# Reading a nanobody interface against a DUF6848 protein

The target is a DUF6848 domain-containing protein, possibly just one domain of it, and the binder is a 116-residue nanobody. Structures and outcomes here are all computed, with no affinity measurements behind them.

Target sequence: MSEVKTQAAKETNKEGLAESYKAKYGKVYRVVVTLEPDDSTSIQNEYFFKKPPVASYDRYIKTTAQSASKALKTFVLDNVVEEQYSKLSDDLEEYPALAISLGEKLLAMLGLSKDVNLRQL

Starting nanobody: QVQLVESGGGLVRTGGSLRLSCAASGSISGFLLFKWYRQAPGLQREWIATILSNRLKGYASSVEGRFTGSRENEETVYLYLNNLEPEDTAVYYCEVFVYSSLTDYWGQGTQVTVSS

A model of the two together, with the target as the first chain:
């Protein structure tokens, strides 16, 4: 029934939403990813991430001891704004590759990539 | 199609130091996460370090403070083993996780032997 075939992103109030997240969480990082539910459909999903605390990095690294892919999923869920936790959790179940896209982006934003300077968005 | 070559193992005395290296080659695409494990005779394989970058890495409590990982480039990491003790005697394995394919690759291991 609720199979997500196509969903256009609502862009209304994006600036207001980002401002409210900044007021609540301080630094936030906006990540937009493209999802393809089928061959002819392309949907953009928008996620906002908190700046991960030191403990979140430590947990990510320790969790890789068992599984790097599971550690990545946990890392992105730990750092998404609270308002989007359920949405992201559901999206990760439907689009397993989403963890790769968000995780690489988030880790690169935190200084993983050489030659890339992170900037707050 | 990714190959890993560990090197740098050998025989050292208690209190000595070694540098292990792990070099990945082959068809590599995307981010790589390196991990180090060791397996002593009769024991289960033990995770000892994860190296994502020089600024994002971590260690098992059993080696923290004595072992240090570093990343030279996209395909090469080192593990510096300091203040070695006989209990550190093991085969040390490198594992790489390829983010773009969610695939793990393992090396053959390098023997570290610490004598009294």

The target's site combines helical residues from Y57 to L72 and from I100 to L107 with a loop from G111 to V116. Numbering is sequential along each chain and follows no antibody scheme. Each variant is compared with the parent, the best design so far.

## L to V at position 52, S to G at 53, L to I at 56

What happens when three CDR2 residues change together? The combination is predicted to be strongly deleterious. In the parent, L52 packs against target L107 and L112, S53 grazes L112, and L56 rests on target Y57 and I61. The variant has no reliable pose. Shortening or rebranching the leucines may spoil their hydrophobic fit, and glycine may loosen the loop.

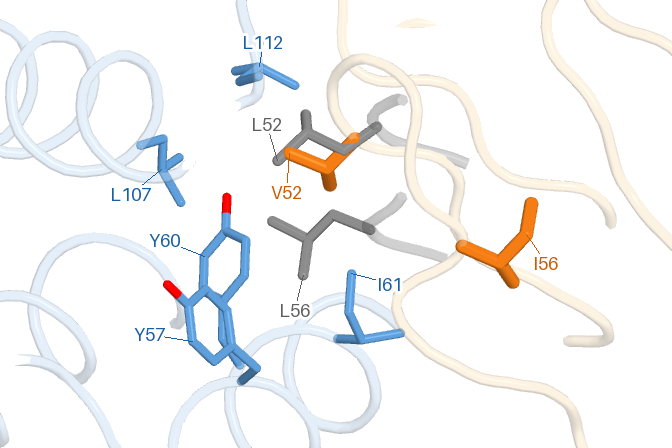
L to V at 52 and L to I at 56, laid onto the parent's pose near target Y57, I61, L107 and L112, with old side chains gray, new ones orange and target residues blue. The close-ups each come from a single predicted structure, whose polar contacts are dashed; the description keeps to bonds found in a majority of the models.

## K to Y at position 57, Y to L at 99, L to I at 102

How do these CDR2 and CDR3 mutations fare? The prediction is strongly deleterious, with no dependable placement. Binder K57 only brushes target I61, and L102 packs on target I100. Y99 hydrogen-bonds to target Y60 and packs on L72 and E104, so losing its ring and hydroxyl is a plausible, though unisolated, cause.

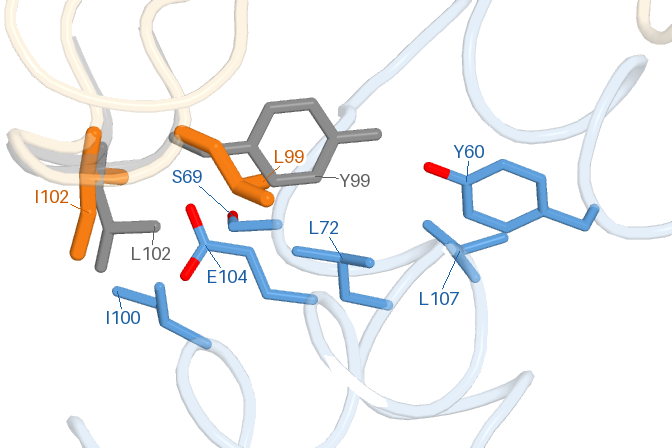
Y to L at 99 and L to I at 102 near target Y60, L72, I100 and E104.

## K to L at position 57, F to V at 97, Y to L at 99

Can aliphatic residues replace a lysine and two CDR3 rings? This set is predicted to be highly deleterious, leaving the pose uncertain. Besides the contacts of K57 and Y99, it puts at risk F97's packing on target A68 and S69. Smaller side chains may cover the helical surface poorly.

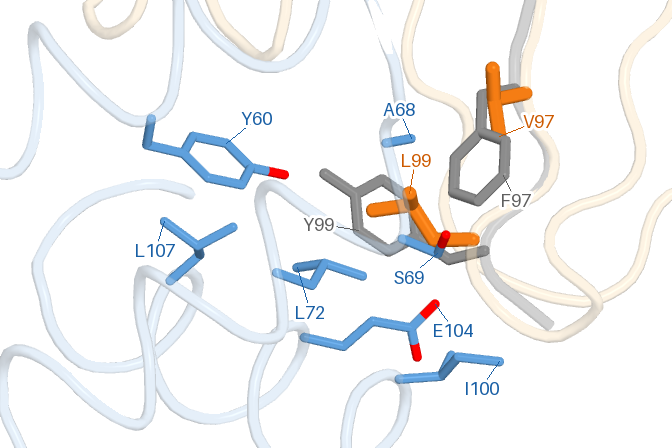
Y to L at 99 and F to V at 97 near target Y60, A68, S69 and L72.

## L to F at position 33

What does a larger side chain do in CDR1? It is predicted to be strongly deleterious. L33 lies just within reach of target Y60 and T64, while the phenylalanine variant cannot be placed confidently. A light contact may not mean there is room for a ring.

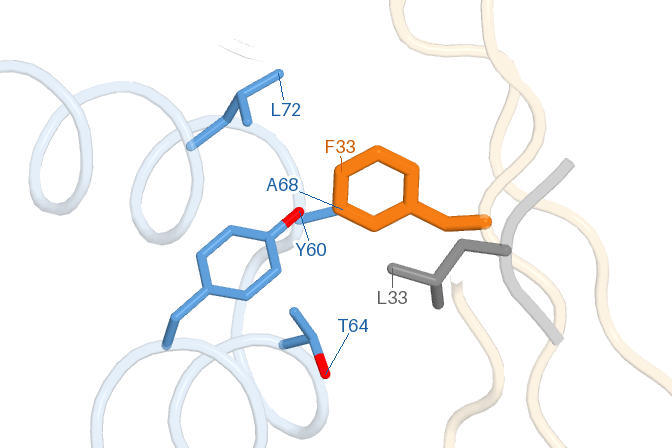
L to F at 33 near target Y60 and T64.

## F to L at position 31, Y to P at 59

How does this CDR1 and CDR2 pair perform? A large deleterious effect is predicted, and no trustworthy pose emerges. Binder F31 packs on target L112, and the backbone of Y59 hydrogen-bonds to target K62. Proline lacks an amide hydrogen and restricts the backbone, which could disturb that bond, though either mutation may be responsible.

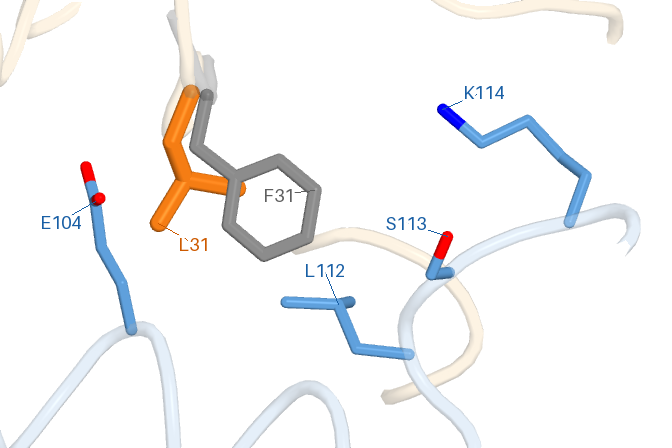
F to L at 31, laid onto the parent's pose near target L112, S113 and K114.

## T to W at position 50

Does tryptophan suit this CDR2 position? It is predicted to be severely deleterious. T50 packs on target I61 and T64 and hydrogen-bonds to T64, whereas W50 yields no credible complex. The rigid double ring is probably too bulky against the helix.

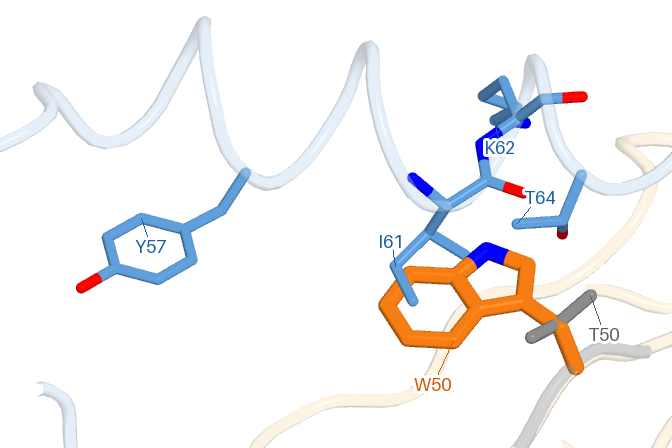
T to W at 50, laid onto the parent's pose near target I61 and T64.

## F to Y at position 31, F to L at 97

What follows from replacing two phenylalanines? The pair is predicted to be strongly deleterious, with the pose unresolved. Tyrosine adds a polar hydroxyl where F31 meets target L112, and leucine removes the flat ring lying on target A68 and S69. Their effects cannot be separated.

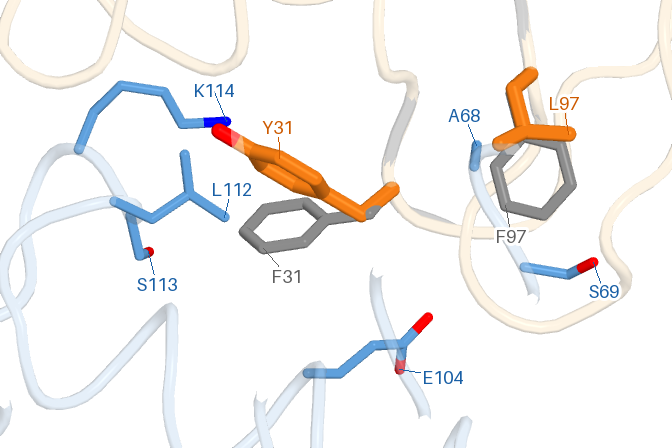
F to Y at 31 and F to L at 97, laid onto the parent's pose near target A68, S69 and L112.

## L to V at position 56

How much does one carbon matter in CDR2? Removing it is predicted to be highly deleterious. L56 packs on target Y57 and I61, but V56 gives no convincing pose. Since the earlier isoleucine variant also fares badly, leucine's shape may matter: both substitutes branch closer to the backbone.

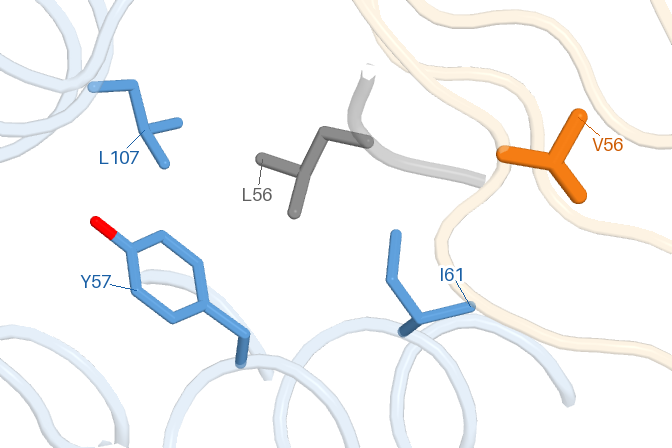
L to V at 56, laid onto the parent's pose near target Y57 and I61.

## T to M at position 50

What does methionine do in place of threonine? It is predicted to be strongly beneficial, and this variant becomes the parent. M50 gives up the contacts with target T64 and packs on Y60 and I61. Its flexible hydrophobic chain probably fits where tryptophan cannot.

The pose also shifts. Binder F31 gains packing on target L72, L33 on T64, and L52 on S113. Binder K35 loses its packing on target T64, L52 leaves L107, and framework Y37 loses its hydrogen bond to the A65 backbone.

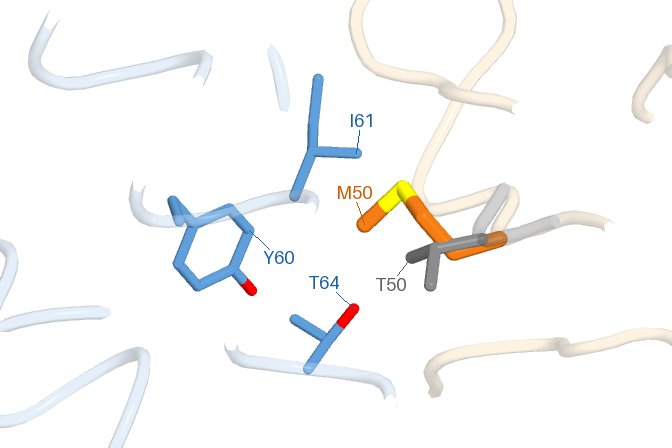
T to M at 50 near target Y60, I61 and T64.

## F to M at position 31, Y to F at 99

How does the new parent respond to these two mutations? They are predicted to be strongly deleterious, and the pose moves. F31 packs on target L72, E104 and L107, while M31 meets E104 and S113. F99 keeps target L72 and I100 but loses A68 and the hydrogen bond to Y60. Reduced packing and the missing bond may both contribute.

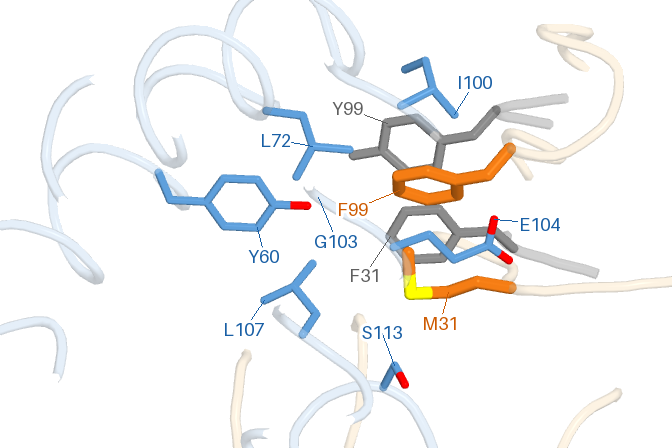
Y to F at 99 and F to M at 31 near target Y60, L72, E104, L107 and S113.

## M to T at position 50, Y to F at 99, D to E at 104

What if threonine returns alongside two CDR3 mutations? The predicted effect is highly deleterious. T50 trades target Y60 and I61 for T64, and the contacts listed for the methionine shift largely reverse. F99 packs on target L72, I100 and E104 without bonding to Y60. Binder residue 104, previously out of steady contact, grazes target A68. Losing methionine probably accounts for part of the cost.

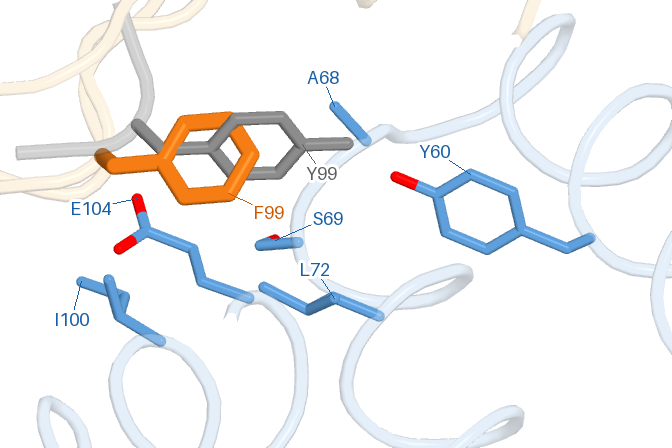
Y to F at 99 near target Y60, L72, I100 and E104.

## F to M at position 31, Y to I at 99, D to E at 104

Can isoleucine serve at 99 in this combination? The variant is predicted to be strongly deleterious and has no reliable pose. Binder D104 has no steady contact to lose, but replacing F31 and Y99 removes both rings from target L72, perhaps leaving it poorly covered.

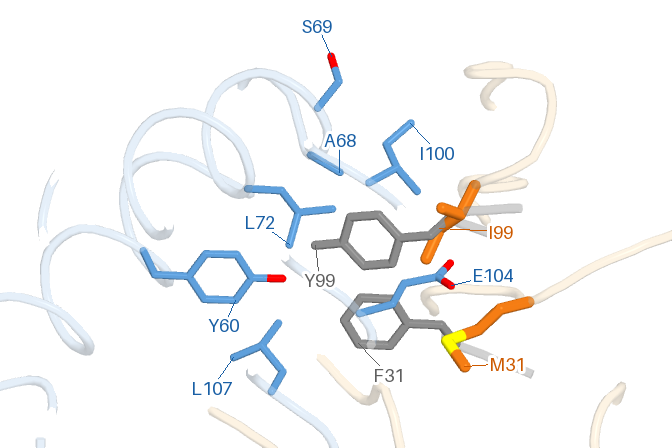
Y to I at 99 and F to M at 31 near target Y60, L72, I100 and L107.

## Y to F at position 99

What does removing just the hydroxyl do? A large deleterious effect is predicted. Y99 bonds to target Y60 and packs on A68, L72 and I100, while the F99 variant cannot be positioned with confidence. In this parent, the hydrogen bond appears to help seat CDR3.

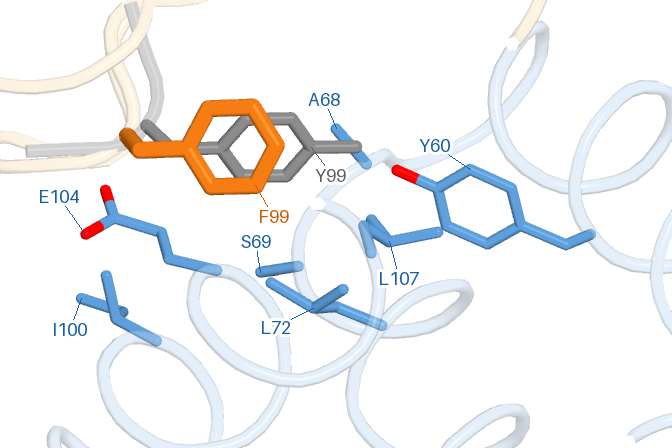
Y to F at 99 near target Y60, A68, L72 and I100.

## F to M at position 31, Y to F at 99, L to A at 102

What happens when alanine joins the earlier pair? The trio is predicted to be beneficial, and all three mutations enter the parent. M31 packs on target E104 and S113, and its backbone bonds to E104. F99 lacks the Y60 bond but packs on target L72, I100, E104 and L107. Position 102 goes from packing on I100 to skimming it.

Elsewhere, binder K35 gains packing on target T64 and F97 on I100, L52 swaps S113 for L107, and N54 loses a hydrogen bond to D115. Only A102 distinguishes this variant from the deleterious pair, so it makes the difference in this background, perhaps by giving F97 and F99 room to settle.

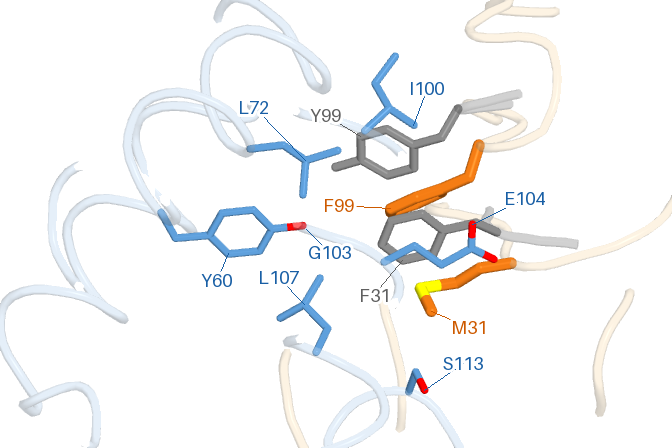
Y to F at 99 and F to M at 31 near target L72, I100, E104, L107 and S113.

## T to K at position 103, D to E at 104

Do two CDR3 residues without steady target contacts matter? Changing them is predicted to be beneficial, and both mutations are carried forward. K103 still makes no steady contact, and binder E104 only brushes target A68. The contacts do not explain the gain.

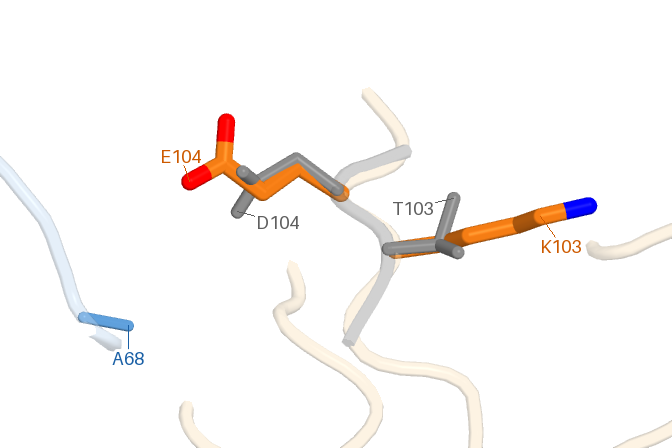
D to E at 104 and T to K at 103 near target A68.

## G to N at position 30, K to I at 35, M to Y at 50

How do two CDR1 mutations fare with tyrosine at 50? They are predicted to be strongly deleterious, with no dependable pose. G30 has no steady contact, but K35 packs on target T64 and bonds to its backbone, which an isoleucine side chain cannot do. Tyrosine, like tryptophan, may be too bulky where M50 meets target Y60 and I61.

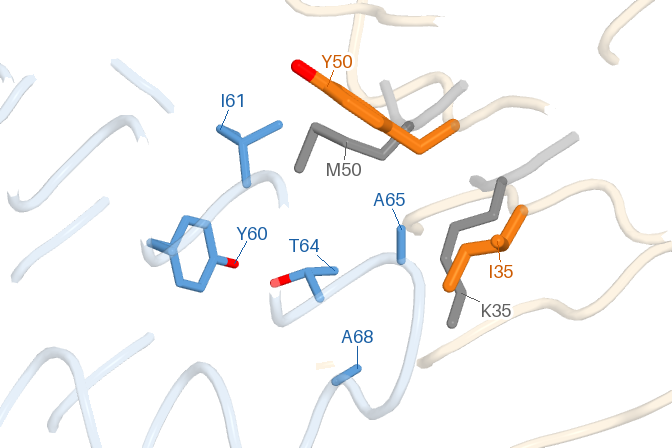
M to Y at 50 and K to I at 35 near target Y60, I61 and T64.

## L to R at position 52, N to K at 54

What do two positive charges do in CDR2? The prediction is highly deleterious, and the pose is uncertain. L52 packs on target L107, a poor partner for a charge. In this parent, N54 packs on target D115 and bonds to it through both side chain and backbone. Lysine complements aspartate's charge but may not reproduce that geometry.

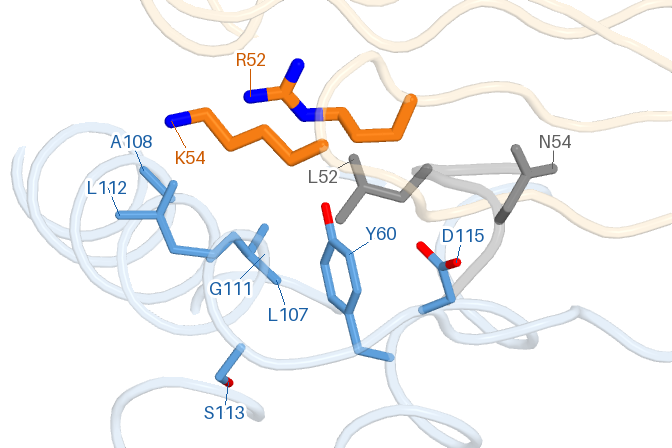
L to R at 52 and N to K at 54 near target L107 and D115.

## What this target wants from a binder

The best design carries M31, M50, F99, A102, K103 and E104. It is predicted to be far better than the start, with a confidently modelled interface.

Final nanobody: QVQLVESGGGLVRTGGSLRLSCAASGSISGMLLFKWYRQAPGLQREWIAMILSNRLKGYASSVEGRFTGSRENEETVYLYLNNLEPEDTAVYYCEVFVFSSAKEYWGQGTQVTVSS

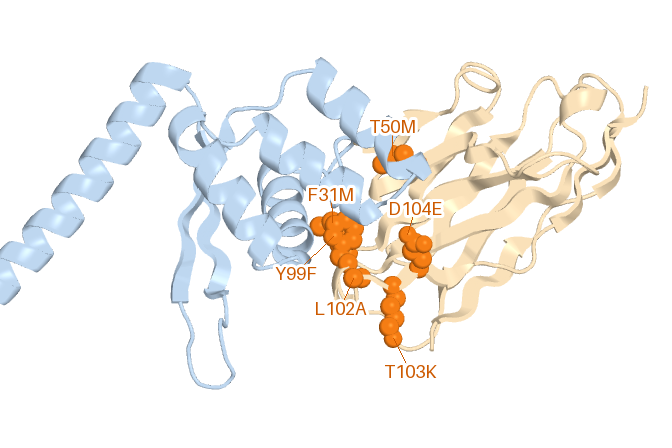
The final complex, with the target pale blue, the binder pale orange and the side chains that differ from the start as orange spheres.

The predictions favor flexible hydrophobic packing on target Y60 and I61, supplied by methionine at 50 and leucine at 56, with leucine at 52 covering target L107. In CDR3 they favor aromatic rings at 97 and 99, spanning target A68, L72, I100 and L107. Phenylalanine at 99 comes out ahead only together with M31 and a small residue at 102; otherwise tyrosine is preferred.

Polar contacts frame this core: binder K35 and Y37 bond to the backbone of target T64 and A65, S53 to that of L112, and N54 to D115. K103 and E104 in the binder are favored as a pair, for unclear reasons.

The predictions argue against large rings at 33 or 50 and valine at 56. Less certainly, because these come only in combinations, they also disfavor aliphatic residues at 97 or 99, isoleucine at 35, and positive charges at 52 and 54.